Side-chain requirements of a minibinder against release factor glutamine methyltransferase

A site that mixes hydrocarbon, exposed backbone and charge poses a problem of balance: a binder must cover the nonpolar surface without leaving polar groups buried and unpaired. Such a site, formed from strands, loops and a helix, was the target here, on release factor glutamine methyltransferase from Alphaproteobacteria. All structures and binding effects were model predictions, and experiments might show otherwise.

The target sequence, possibly a single domain of the enzyme, was: MEIGRLYRSVRNRFREAGLETPDLDARLLVSAALDLPVSALLLQEHERSDEASVELANSHAEKRLAGMPVGRILGEREFYGRRFLLNAATLEPRPDTETLIDAVLARCDPKSAPVLCDIGTGTGAIAVTLLAELPLSRMVAVDLAPDALRCALLNAEQHHVTNRLLPVCADYTSALRPAAGNAEWAGFDWVVSNPPYIRTAVLQDLSREVVQHDPELALDGGEDGLEAYRIIVADAAHLLRKEGRIALEIGFDQAADLKNQLRHHGFGAIEIIRDLSGNDRVVLAQKL

The starting binder, a 92-residue miniprotein, was: DEDELEEIIEIFESQLQFLMEFLDAGDLFPLIEVLIDLAKNAKNPSDAVDELSKKVKKEQKEDGGFSEAVITNLLVIVEFVRRRVEAAAERR

The binder met the target through its first helix, the loop after it, and its fourth helix. Each variant was made from, and compared with, the best design so far.

After Ala69Asp, the binder was predicted to bind more tightly. In the fourth helix, Ala69 had only grazed the target's Ala175, whereas aspartate rested against it. Elsewhere, the binder's Arg83 gained a salt bridge to the target's Glu157, while binder Glu79 lost contact with target Arg150. The fuller contact and the new ion pair may both have helped, and Asp69 was carried forward.

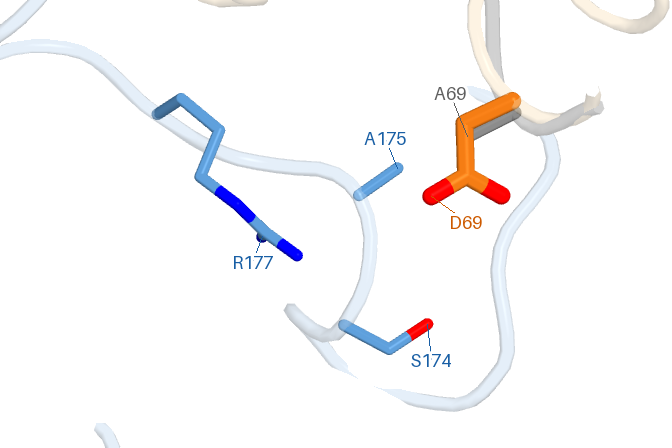
Ala69Asp beside the target's Ser174, Ala175 and Arg177, with the old side chain in gray, the new one in orange and target residues in blue. Here and below, any dashes link polar atoms that lie close in one sampled model; the description keeps to bonds found in a majority of the models.

Predicted engagement of the target by the Val76Leu variant waned. Valine, in the fourth helix, had sat against the target's Pro167; leucine lost that contact and only brushed target Leu149 and Cys169. Contacts also shifted along the first helix and loop, suggesting that the longer side chain disturbed the seating of the binder. Valine was retained.

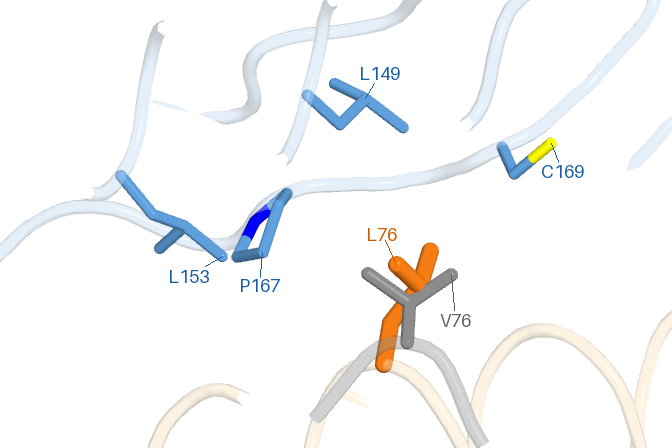
Val76Leu with the target's Leu149, Leu153, Pro167 and Cys169.

In the presence of Phe18Glu and Thr72Tyr, modelled binding appeared greatly diminished. Phe18, in the first helix, had lain against the target's Arg138, Arg164, Leu165 and Leu166, and Thr72, in the fourth, against target Cys169. The variant could not be placed reliably, so its contacts were unknown. A charge beside the leucines or a bulky ring at position 72 could have been responsible, and both mutations were dropped.

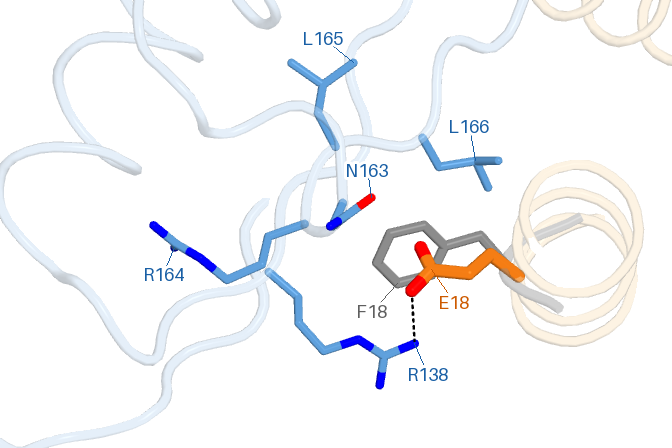
Phe18Glu with the target's Arg138, Asn163, Arg164, Leu165 and Leu166.

Variant Asp69Val was classed by the prediction as affinity-lowering. Valine still touched the target's Ala175, so contact there was apparently not enough. The binder's Arg83 lost its salt bridge to target Glu157 and approached the like charge of target Arg150. That bridge had accompanied aspartate but neither alanine nor valine, hinting that position 69 influenced how the whole helix lay. Aspartate stayed.

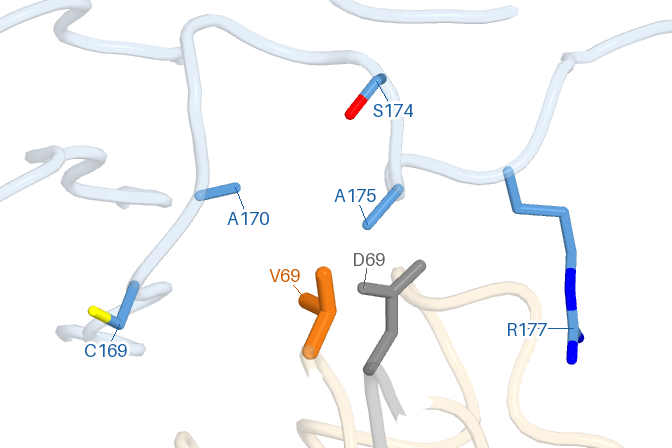
Asp69Val with the target's Cys169, Ala170, Ser174, Ala175 and Arg177.

The Phe18Met variant, set against the best design so far, was a much stronger binder in the model. Methionine kept the contacts with the target's Arg164, Leu165 and Leu166 but gave up Arg138, and the binder's Gln15 lost a hydrogen bond to the backbone of target Thr162. These changes did not explain so large a gain, although a flexible nonpolar chain may have fitted more easily than a rigid ring. Met18 was carried forward.

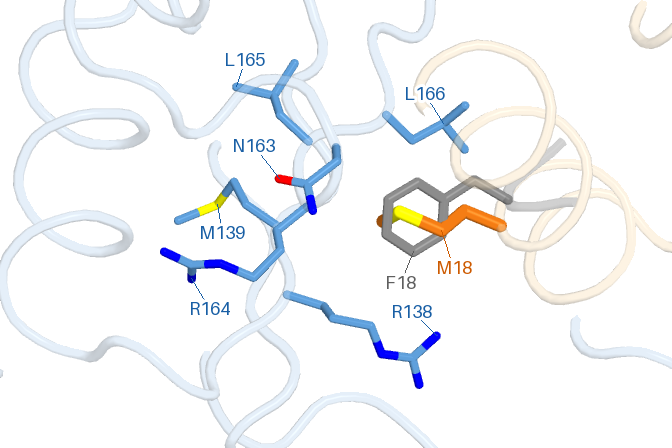
Phe18Met with the target's Arg138, Met139 and Arg164 to Leu166.

Against the best design so far, Asn73Lys was predicted to lose heavily on binding. Asparagine, in the fourth helix, had touched the target's Val168 and hydrogen-bonded to the backbone of Cys169. Lysine kept only the former contact, and the binder's Phe22 drew away from target Leu166 and Phe188. The long, charged chain was probably ill suited to a backbone partner so close at hand, and it was discarded.

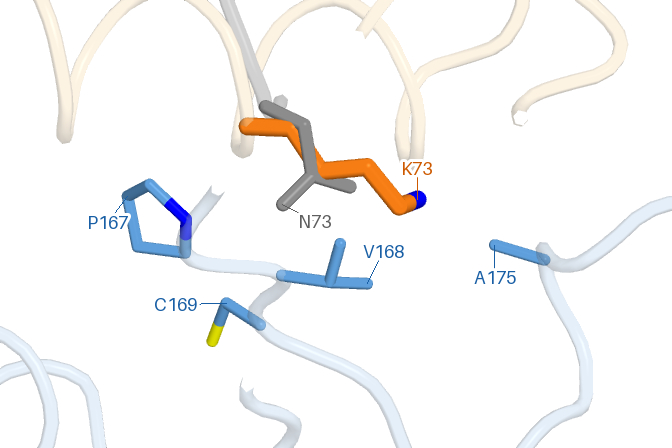
Asn73Lys with the target's Pro167, Val168, Cys169 and Ala175.

After Asp24Ser and Ile77Met, the binder was expected to bind more loosely. Asp24, in the loop, had touched the target's Arg177 and Ala179 and shared a backbone hydrogen bond with Arg177; serine scarcely reached either. Met77, in the fourth helix, made fuller contact with target Leu166 and Pro167 than isoleucine had, but the binder's Phe22 lost several interactions. Loosening around the loop may have outweighed the added contact, and neither mutation was kept.

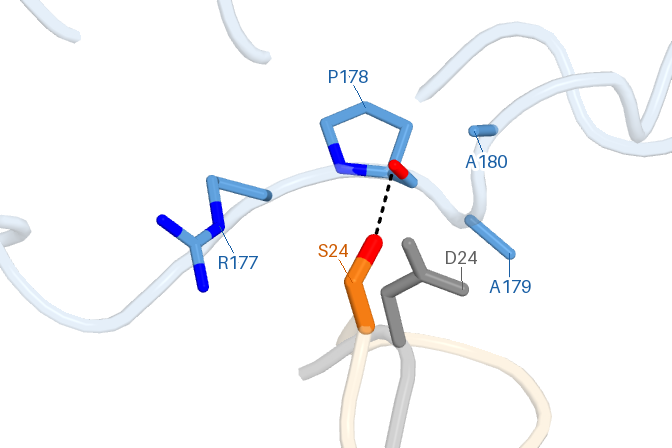
Asp24Ser with the target's Arg177, Pro178, Ala179 and Ala180.

Computed engagement by the variant carrying Ser14His and Phe22Leu fell sharply. Both positions lay in the first helix. Histidine still touched the target's Asn163 but lacked serine's hydrogen bond to its backbone. Phe22 had reached target Val115, Val140, Leu166, Trp185 and Phe188, whereas leucine met only Trp185 and lost the backbone hydrogen bond to target Arg177. An underfilled hydrophobic patch was a plausible cause, though the two effects could not be separated. Both mutations were rejected.

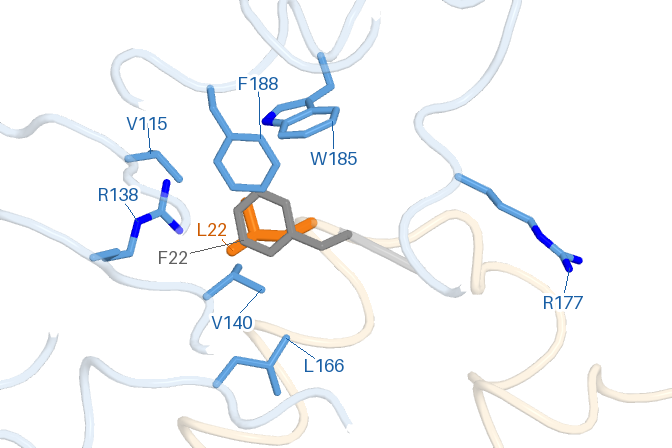
Phe22Leu with the target's Val115, Val140, Leu166, Trp185 and Phe188.

With Arg84Tyr, predicted binding appeared diminished. Arginine, in the fourth helix, had formed a salt bridge with the target's Glu157. Tyrosine touched the same glutamate but offered no positive charge, and no other contact changed, so the missing ion pair was the likeliest explanation. Arginine remained.

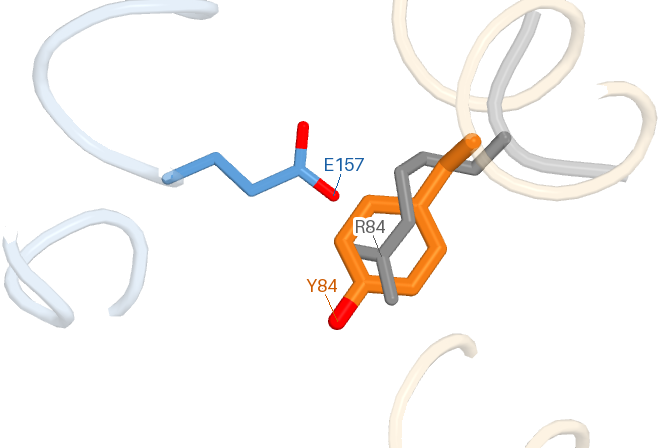
Arg84Tyr with the target's Glu157.

The variant combining Asn73Thr and Phe80His was predicted to be affinity-enhancing. Threonine, unlike lysine, preserved both the contact with the target's Val168 and the hydrogen bond to the Cys169 backbone. Histidine, further along the fourth helix, kept phenylalanine's contacts with target Leu153 and Glu157 and exchanged Thr162 for Leu154, while the binder's Gln15 regained its bond to Thr162. A polar ring may have suited this border between leucines and a carboxylate, but neither mutation could be credited alone. Both were carried forward.

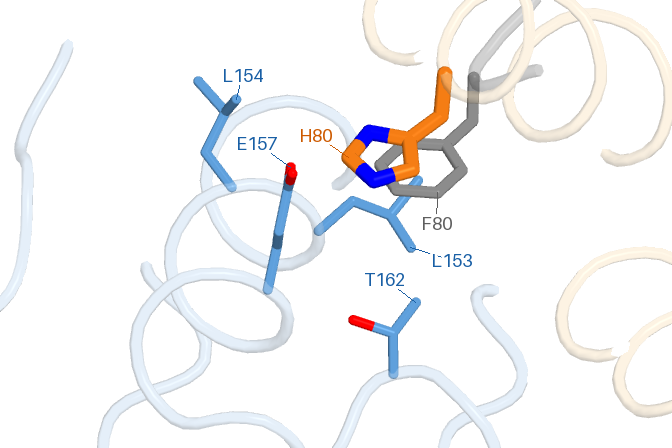
Phe80His with the target's Leu153, Leu154, Glu157 and Thr162.

The Glu79Leu variant was a weaker binder than the best design so far, according to the model. By this stage Glu79, in the fourth helix, formed a salt bridge with the target's Arg150. Leucine hardly reached the arginine and could not pair with its charge, which probably accounted for the decline. Glutamate was retained.

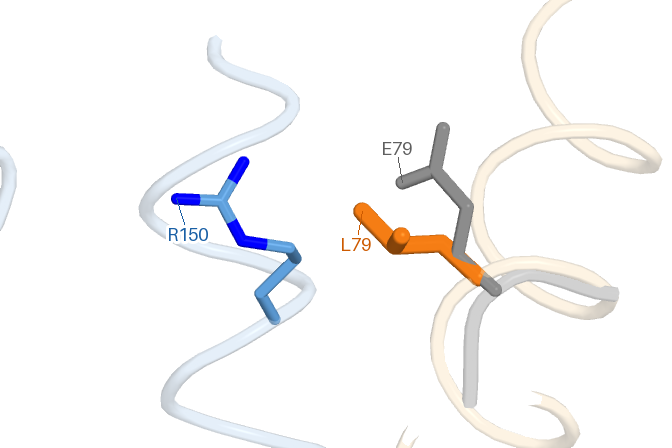
Glu79Leu with the target's Arg150.

In the same comparison, Met20Tyr with Phe22Glu was predicted to lose on binding. Position 20, in the first helix, only skimmed the target's Arg177 with either side chain. Glu22 kept the backbone bond to Arg177 and contacts with target Val140 and Trp185, and reached Leu166, but lost Val115 and Arg138. A carboxylate among nonpolar residues was presumably costly, although it was not tested alone. The pair was set aside.

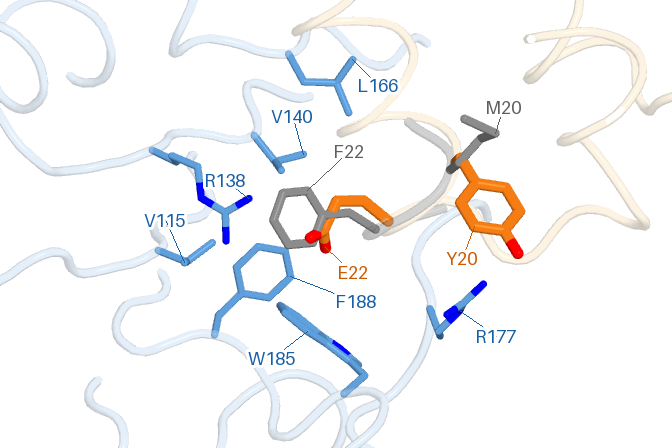
Phe22Glu and Met20Tyr with the target's Val115, Arg138, Val140, Leu166, Arg177 and Trp185.

After Gln15Asn and Leu19Phe, both in the first helix, the modelled binder bound more loosely. Asparagine kept glutamine's hydrogen bonds to the backbone of the target's Thr162 and Leu165. Phenylalanine made only marginal contact with target Leu166, against which leucine had nestled, although the binder's Phe22 now reached it. The ring may have fitted poorly, but the contacts gave no clear explanation. Neither mutation was adopted.

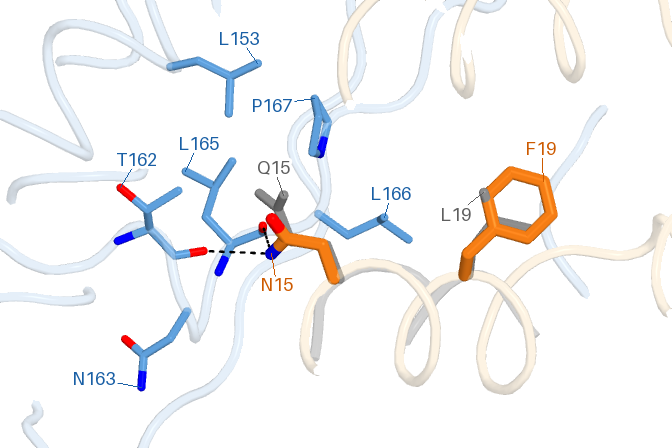
Gln15Asn and Leu19Phe with the target's Thr162, Asn163, Leu165, Leu166 and Pro167.

Predicted engagement by the variant with Phe22Met and His80Thr dropped steeply. Methionine retained the backbone bond to the target's Arg177 and contact with Trp185, but lost Val115, Arg138 and Val140. Threonine only grazed target Leu153, where histidine had also reached Leu154 and Glu157. Removing a ring from each helix probably left both patches poorly covered, and the mutations were discarded.

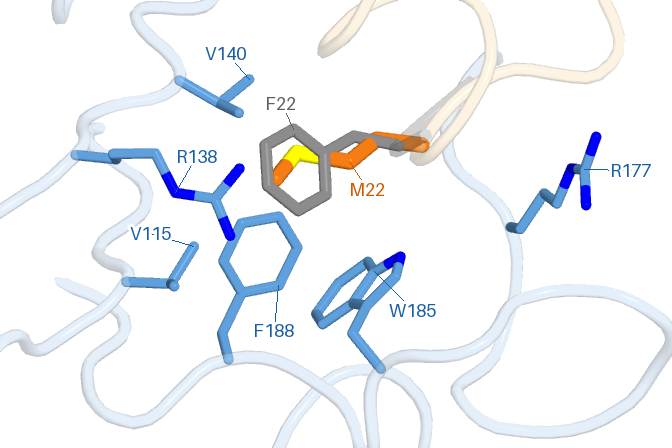
Phe22Met with the target's Val115, Arg138, Val140, Arg177 and Trp185.

The best design overall carried Phe18Met, Ala69Asp, Asn73Thr and Phe80His. It was predicted to bind far better than the starting design, and its interface was modelled with confidence.

Its sequence was: DEDELEEIIEIFESQLQMLMEFLDAGDLFPLIEVLIDLAKNAKNPSDAVDELSKKVKKEQKEDGGFSEDVITTLLVIVEHVRRRVEAAAERR

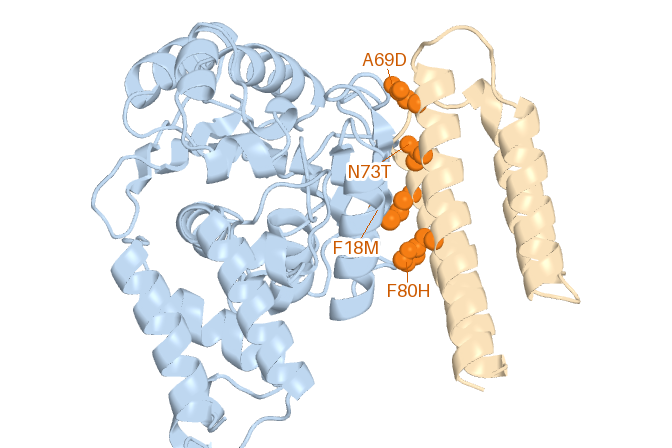
The final complex, with the target in pale blue, the binder in pale orange and side chains that differ from the start as orange spheres.

The predictions favored a nonpolar core with well-matched polar groups around it. On the binder's first helix, this meant flexible Met18 and aliphatic Leu19 against the target's Leu166, and aromatic Phe22 over target Val115, Val140 and Trp185. Every variant that replaced Phe22 fared worse, although each carried a second mutation. Binder Ser14, Gln15 and Thr73 supplied neutral polar side chains for the target's exposed backbone, while Asp24 bonded to it through its own main chain.

Along the fourth helix, the predictions favored Asp69, which in the final model hydrogen-bonded to the target's Ser174, a compact Val76, and His80, in combination with Thr73, beside target Leu153 and Leu154. They also favored complementary charge, with binder Glu79 facing target Arg150, and binder Arg83 and Arg84 facing target Glu157. They argued against uncharged replacements at binder positions 69, 79 and 84, lysine at 73, added length at 76 and, less certainly, carboxylates at the nonpolar positions 18 and 22.